The target is a Bacillus protein of the DUF1878 family, or possibly one domain of it. The site is a largely helical surface, where nonpolar side chains lie among threonines, acidic residues and the exposed backbone of an adjoining loop.

Target sequence: MNEFEIRLEKLEYHMQLLLKIANKQKYPFDFLVVQNGLSRNEVDEIMSLCTELEQKHKEQKAQGLLYYTDILTLFVGQLNEKLEVNETIDAMLNQGLFIDLMKDFKRLLSHL

The starting binder, a 126-residue nanobody: QVQLVESGGGLVQAGDSLRLSCAASGRNLRRLAIAWFRQAPGKEREFVAAIDWSDGSTYYADSVRGRFTISKDNAKNTVNLRMNSLKSEDTAIYYCAAGYADLMEYLRDPPSPAYWGQGTQVTVSS

Predicted starting complex, target first:
């Protein structure tokens, strides 16, 4: 095993130990990122998606529209395949990310 | 990003059959339901049929039940609408659309889908 492989094995082991220590209650979305092995680019894509949808959501609310199923569909269709939809909505909401958007998504899904 | 492309429209005689296809591409297709809508001249867009991509569950508008059959081909990522016993009132632009499969009951409402094809014309002459 070469030196780089030994270093990677150590880093992976230390990451597993840190996951046991981590406070999931404060950073549940960040925890999902680590747990599911998302890269920075993958997280940036998710954040860009949510930023765009948040703007669309604000515009619909300002116009008095109450119909957000299309926005939820865009979220589901573009959300990284490594992440579960309901789990991600809850994690983002509990971490304070895109709060109004995630509240309305959760409301829509709770009627199922 | 999900893209939908319809094909198979054309001019047919009343009583004839026609098959429409919707080619889907993009990620997370298994999270989606694919629906067909139609819009006759001067009328609002209306729901025709839908299929859950994952479990294959199907739903039909009352006006087409028994005449139309929706199906999927997972190998080709296509959804097909087989239209039998066509009537002049079936004349319309047919659109393929996609919504969240967990919101299937909302899919009957035209504002609900987020992804739309460009449409294919079906004309039924009497």

Both chains are numbered sequentially, without an antibody numbering scheme. All structures and effects below come from a structural model and, however plausible, have not been verified by measurement.

At the outset, the binder's CDR3 lies along the target helix from Thr69 to Gly77, while CDR1 meets the end of that helix and the following loop. Each mutant is compared with the template, meaning the best design so far.

The first mutation is p.Gly99Ile, at a CDR3 glycine that only grazes the target's Thr73. The mutant outperforms the start by a wide margin in silico and becomes the template. Ile99 also just grazes Thr73, while binder Arg27 loses its salt bridge to target Glu45 and binder Leu103 leaves target Leu112. The contacts don't explain the gain. Perhaps a beta-branched residue steadies the loop where glycine left it flexible.

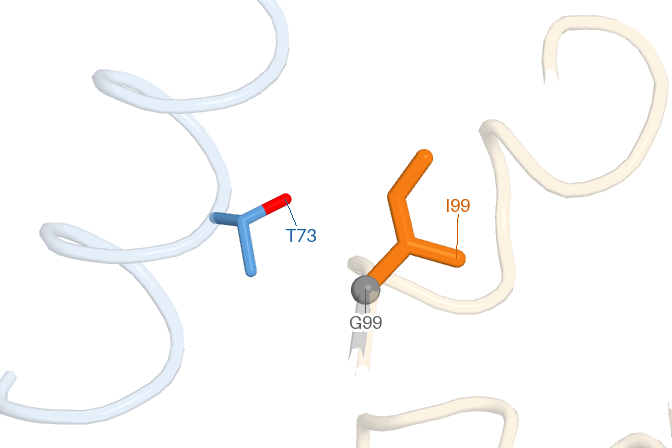
Close-up of p.Gly99Ile near target Thr73, with the old side chain in gray, the new one in orange and target residues in blue. Here and below, any dashes link polar atoms that lie close in one sampled model; a bond that most other predictions lack is treated as absent in the text.

Next comes p.Ala114Gly, which removes a CDR3 methyl group resting against target Asp70, Thr73 and Leu74. The predicted effect is positive, and the mutation joins Ile99 in the template. Gly114 only brushes those same residues, so the benefit may come from backbone freedom or from letting the loop settle against the helix.

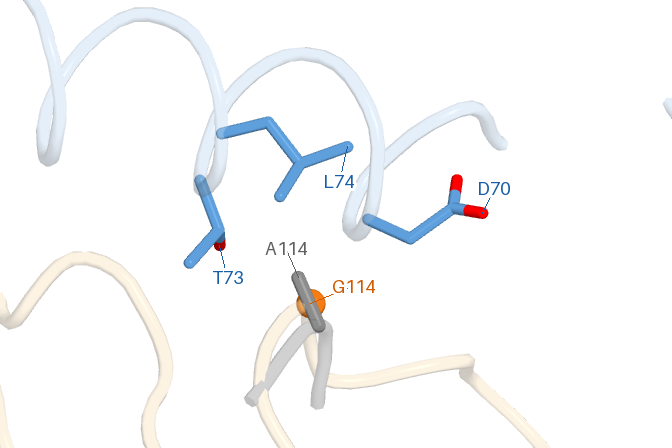
Position 114 in p.Ala114Gly, with target Asp70, Thr73 and Leu74.

In p.Tyr100Phe, a hydroxyl comes off the CDR3 ring that lies against target Leu72, Val76, Val85 and Leu109, at a position whose backbone hydrogen-bonds to Thr73. Predicted affinity is essentially unchanged, so the template keeps tyrosine. Phenylalanine reproduces all of these contacts, suggesting that the ring does the work in this hydrophobic patch.

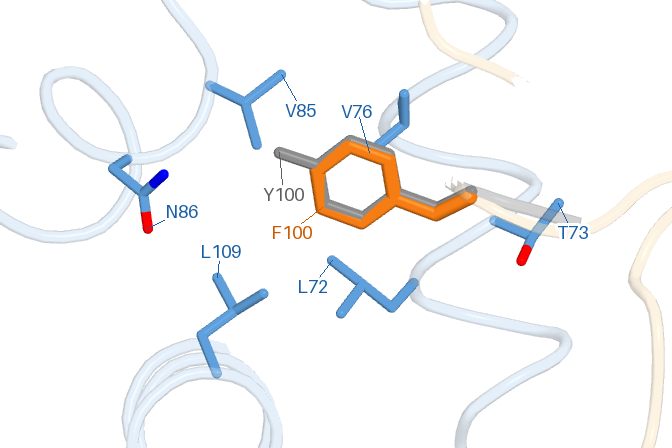
The p.Tyr100Phe site among target Leu72, Thr73, Val76, Val85 and Leu109.

With p.Gly114Leu, a bulky side chain replaces the glycine that skims target Asp70, Thr73 and Leu74. This is predicted to destabilize the complex. Leucine makes only glancing contact with Thr69 and Asp70, and the binder's Tyr106 and Ser112 lose their interactions with Thr69. CDR1 rearranges too, with Arg27 trading its hydrogen bond to the backbone of target Gln78 for a salt bridge to Glu81. The leucine probably disturbs how CDR3 sits on the helix.

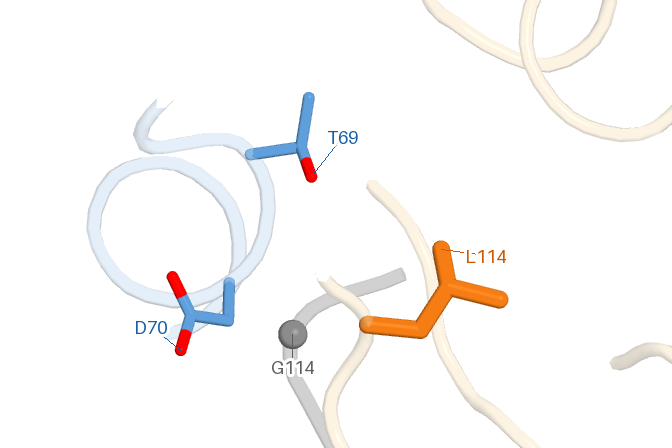
Overlay for p.Gly114Leu beside target Thr69 and Asp70.

The mutation p.Glu105Leu removes a charge from CDR3, where the glutamate leans on target Leu112. The predicted effect is neutral, and Glu105 stays. Although leucine might seem a better partner for another leucine, it makes no lasting contact with the target, so the original contact appears dispensable.

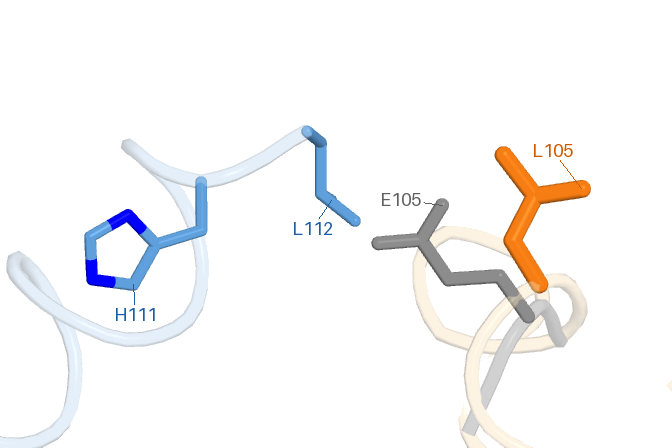
View of p.Glu105Leu with target His111 and Leu112.

At the end of CDR3, p.Tyr115Arg replaces a ring that covers target Thr73, Leu74 and Gly77. This mutant is expected to reduce affinity sharply. Arginine finds no stable hold on the target. Glycine leaves a flat spot on a helix that suits an aromatic ring, and a flexible, charged chain is probably a poor substitute there.

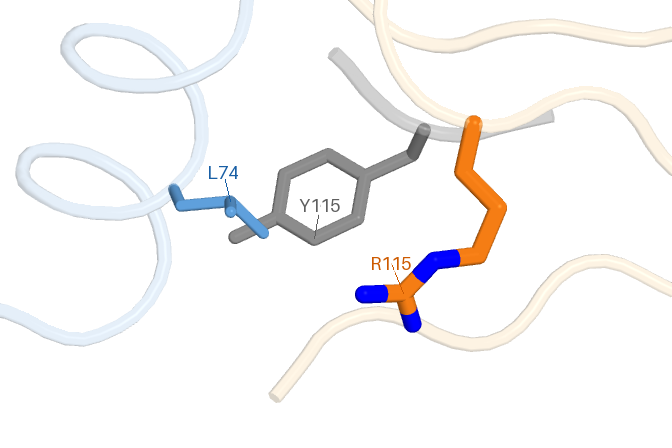
Overlay for p.Tyr115Arg next to target Leu74.

Elsewhere in CDR3, p.Tyr106Leu changes a residue that touches both Thr69 and Leu108 of the target. The predicted effect is strongly negative. Leucine retains only Leu108 and the binding pose shifts. Binder Tyr100 loses Leu72 and its backbone hydrogen bond to Thr73, while Arg31 gains bonds to the backbone of target Val76 and Leu79. The longer ring may be needed to span Thr69 and Leu108 and hold the loop in register.

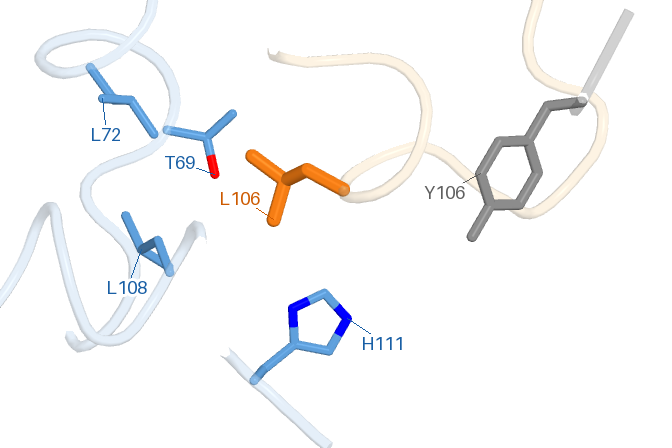
The p.Tyr106Leu mutation amid target Thr69, Leu72, Leu108 and His111.

The double mutant p.Arg31Phe/p.Tyr115Phe alters both loops. In CDR1, Arg31 lies against target Val76 and Val85 and hydrogen-bonds to the backbone of Leu83, while Tyr115 covers Thr73, Leu74 and Gly77. The pair underperforms the template in silico. Phe115 keeps the tyrosine's contacts and adds Gln78, but Phe31 holds only Val76. Binder Asn28 also loses its bond to Gly77, and Tyr100 exchanges Val85 for Thr73. A phenyl ring cannot replace arginine's hydrogen bonding, which makes position 31 a plausible suspect, though neither mutation is tested alone.

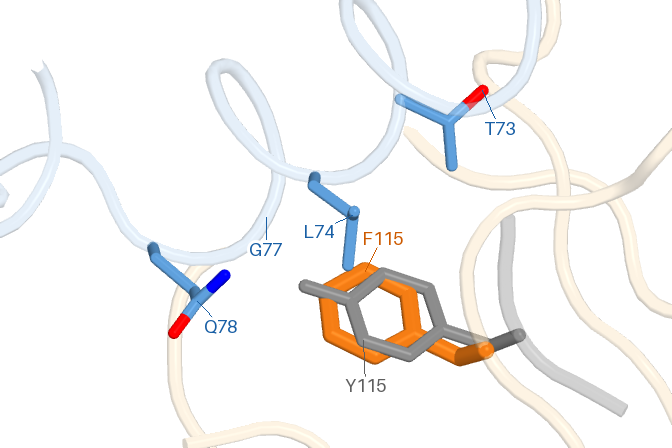
Position 115 of p.Arg31Phe/p.Tyr115Phe, with target Thr73, Leu74, Gly77 and Gln78.

In p.Tyr100Ile, an aliphatic side chain takes over from the ring that contacts target Leu72, Val76, Val85 and Leu109. The mutation is predicted to destabilize the complex substantially. Isoleucine preserves Leu72, Val76 and the backbone bond to Thr73 but falls short of Val85 and Leu109. The binder's Leu103 and Tyr106 also lose Leu72 and Thr69, respectively. Since phenylalanine is tolerated, this patch seems to require a ring's reach as well as hydrophobicity.

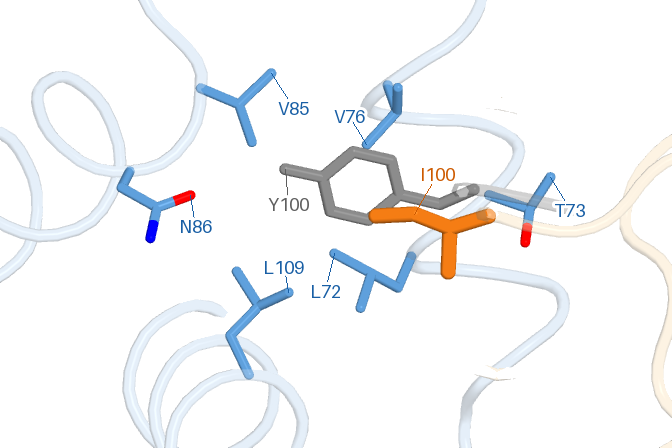
Close-up of p.Tyr100Ile facing target Leu72, Val76, Val85 and Leu109.

The combination p.Tyr106Leu/p.Tyr115Gly replaces the tyrosine on target Thr69 and Leu108 together with the one on Thr73, Leu74 and Gly77. It is expected to reduce affinity. Leu106 now touches Leu112 instead, and Gly115 has no persistent contact. The penalty is smaller than for p.Tyr106Leu alone, so such effects need not add up. Compensation may come from binder Arg27 pairing with Glu45, Arg31 bonding to the Leu79 backbone and Leu103 reaching Leu108.

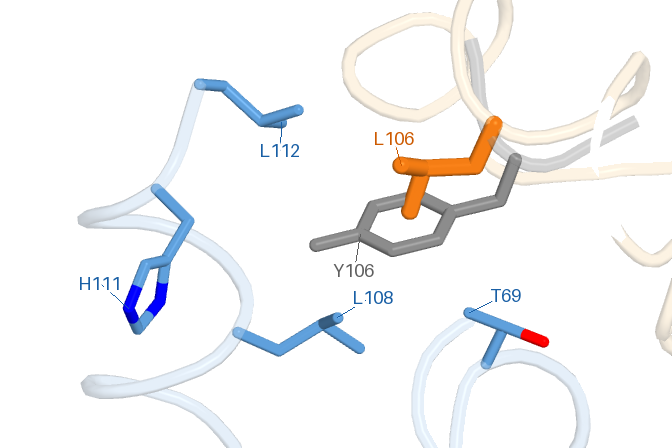
Position 106 of p.Tyr106Leu/p.Tyr115Gly, with target Thr69, Leu108, His111 and Leu112.

With p.Glu105Tyr, an aromatic residue replaces the glutamate beside target Leu112. The mutant performs on a par with the template in silico and is not retained. Like leucine, tyrosine fails to engage the target consistently, which suggests that this position faces mostly solvent.

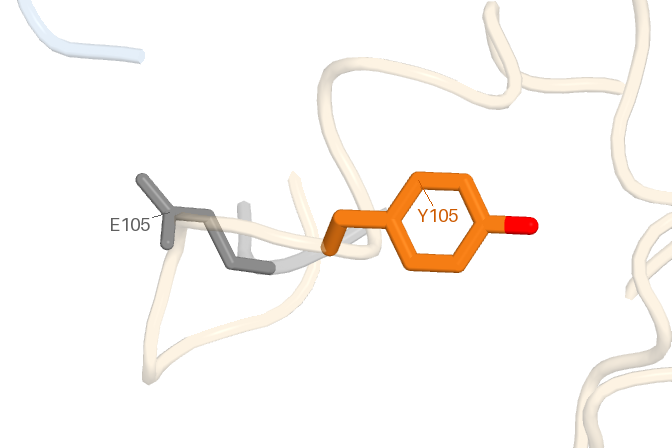
Overlay for p.Glu105Tyr, with no target residue close enough to draw.

The mutation p.Gly114Ser puts a small polar side chain where glycine lightly touches target Asp70, Thr73 and Leu74. Here the predicted effect is heavily negative. The model cannot place the binder with any confidence, so there are no contacts to interpret. Size alone cannot be the reason, because leucine costs less. Alanine, leucine and serine all trail glycine, which would fit a backbone conformation that glycine adopts most easily.

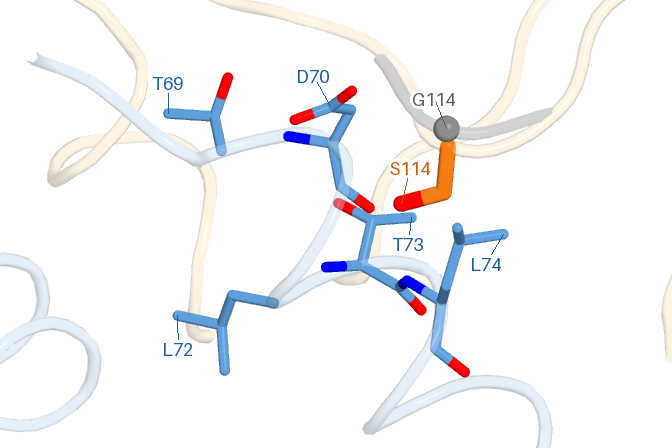
Overlay for p.Gly114Ser near target Thr69, Asp70, Thr73 and Leu74.

In p.Ile99Tyr, a ring replaces the isoleucine at the edge of target Thr73. The mutant badly underperforms in silico, and no reliable binding pose emerges. The contacts therefore offer no explanation. One possibility is that isoleucine fills a space that supports the loop, which glycine leaves empty and tyrosine overfills.

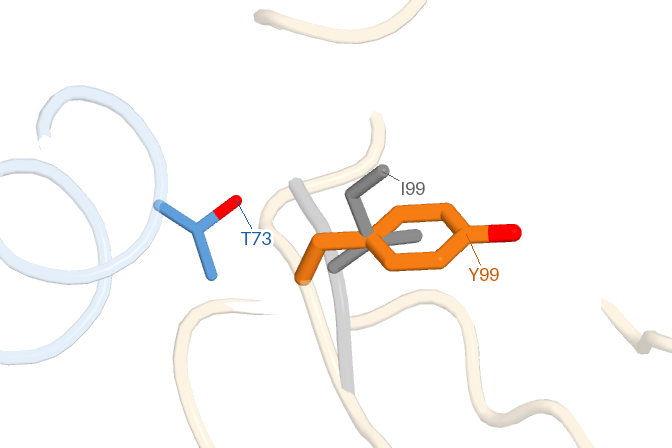
Overlay for p.Ile99Tyr beside target Thr73.

Over in CDR1, p.Asn28Thr shortens a residue that sits on target Gly77 and hydrogen-bonds to the backbone of Val76, Gly77 and Leu79. No real change in affinity is expected, and the template keeps asparagine. Threonine maintains only the Gly77 interactions, but binder Arg31 picks up the backbone of Val76 and Leu79, which may offset the loss. Meanwhile, Arg27 moves from target Gln78 to Glu81 and Tyr106 slips off Thr69.

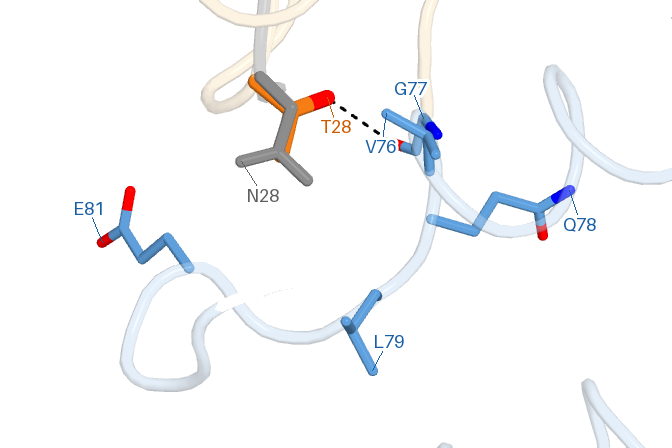
The p.Asn28Thr site with target Val76, Gly77, Gln78 and Leu79.

The mutation p.Pro113Tyr exchanges a CDR3 proline that only just reaches target Asp70. The complex is predicted to be about as stable as before, so proline remains. Tyrosine hardly touches Asp70 either. Binder Ser112 changes how it hydrogen-bonds to Thr69, and Asn28 loses its bond to Gly77. The side chain at 113 probably points away from the interface.

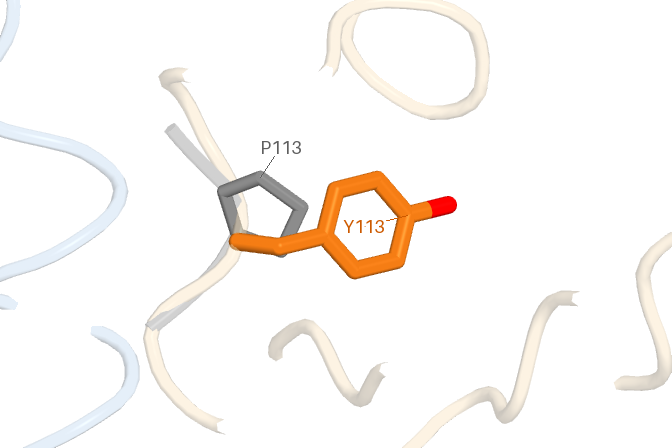
Close-up of p.Pro113Tyr, with no target residue near enough to show.

With p.Glu105Arg, the charge is reversed on the residue that rests against target Leu112. The predicted effect is negligible, and the template is unchanged. Arginine forms no steady contact. Acidic, basic, aliphatic and aromatic residues all fare alike here, so the position seems to contribute little.

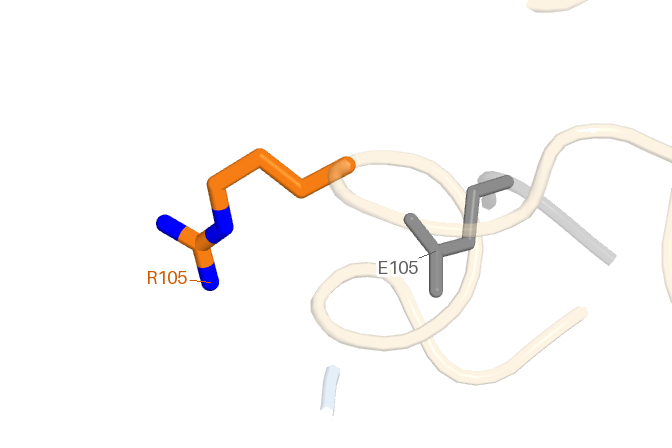
Overlay for p.Glu105Arg, where no target residue lies within drawing range.

At the base of CDR3, p.Ala98Gln enlarges a residue in marginal contact with target Thr73. A large drop in affinity is expected. Glutamine gets no better purchase on Thr73, and binder Tyr115 loses Gly77, although Tyr106 gains Leu112. The longer polar chain may crowd the base of the loop and nudge Tyr115 out of place.

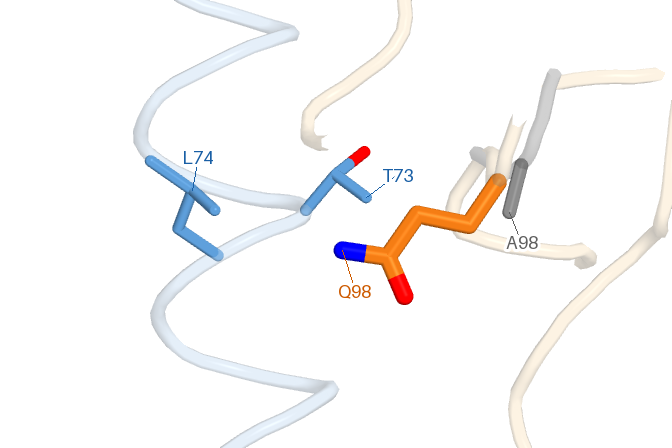
View of p.Ala98Gln with target Thr73 and Leu74.

The pair p.Leu32Phe/p.Tyr115Phe changes a CDR1 leucine that brushes target Thr73 and Val76, along with the tyrosine on Thr73, Leu74 and Gly77. Together they are predicted to destabilize the complex greatly. Phe32 presses against Thr73, Val76 and Gly77, and binder Arg31 gains a bond to the Val76 backbone, but Phe115 no longer reaches Gly77. The rings may compete for the same stretch of helix, though their effects cannot be separated. Added contact does not guarantee a better prediction.

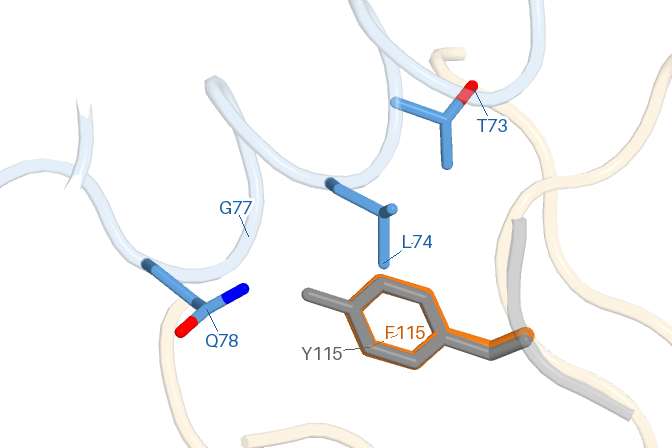
Position 115 of p.Leu32Phe/p.Tyr115Phe, with target Thr73, Leu74, Gly77 and Gln78.

In p.Tyr106Trp/p.Pro111Ser, both mutations fall in CDR3, where Tyr106 spans target Thr69 and Leu108 and Pro111 grazes Thr69. The combination is expected to enhance affinity and becomes the template. Tryptophan keeps both of the tyrosine's partners and extends to Tyr67, while serine only skims Thr69 and Asp70. A broader ring is an attractive explanation, consistent with the leucine results, but serine could also help by relaxing the loop. Neither can be credited alone.

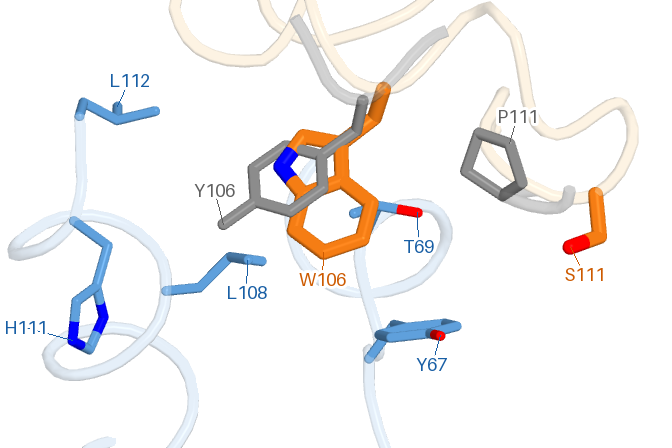
The p.Tyr106Trp/p.Pro111Ser mutant with target Tyr67, Thr69, Leu108 and Leu112.

The best design overall is thus p.Gly99Ile/p.Tyr106Trp/p.Pro111Ser/p.Ala114Gly. It far outperforms the starting nanobody in silico, and its interface is modelled with confidence.

Its sequence: QVQLVESGGGLVQAGDSLRLSCAASGRNLRRLAIAWFRQAPGKEREFVAAIDWSDGSTYYADSVRGRFTISKDNAKNTVNLRMNSLKSEDTAIYYCAAIYADLMEWLRDPSSPGYWGQGTQVTVSS

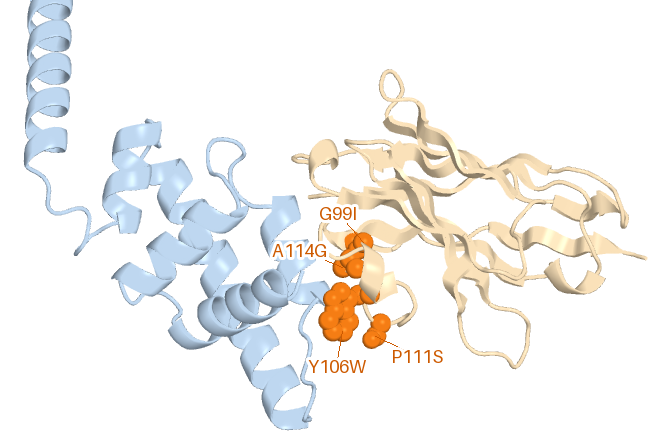
The whole final complex, with the target in pale blue, the binder in pale orange and side chains that differ from the start as orange spheres.

For this target, the predictions favor aromatic rings at three CDR3 positions. Binder position 100 takes tyrosine or phenylalanine against the target's Leu72, Val76, Val85 and Leu109. Position 106 suits a large ring across Thr69 and Leu108, with tryptophan (tested only alongside Ser111) also reaching Tyr67. Position 115 suits tyrosine over Thr73, Leu74 and Gly77. Binder Leu103 adds hydrophobic contact and Ser112 hydrogen-bonds to Thr69 and Asp70, though neither is varied. In CDR1, the models favor hydrogen-bond donors for the target's exposed backbone, with asparagine or threonine at 28 and, less certainly, arginine at 31.

Some binder positions with little direct contact matter just as much: the predicted preferences are alanine at 98, isoleucine at 99 and glycine at 114. Positions 105 and 113 tolerate the changes tried without any gain. The predictions argue against aliphatic replacements at 100 or 106, arginine at 115, glutamine at 98, tyrosine at 99, any of the side chains tried at 114, and phenylalanine at 31 or 32 in combination with Phe115.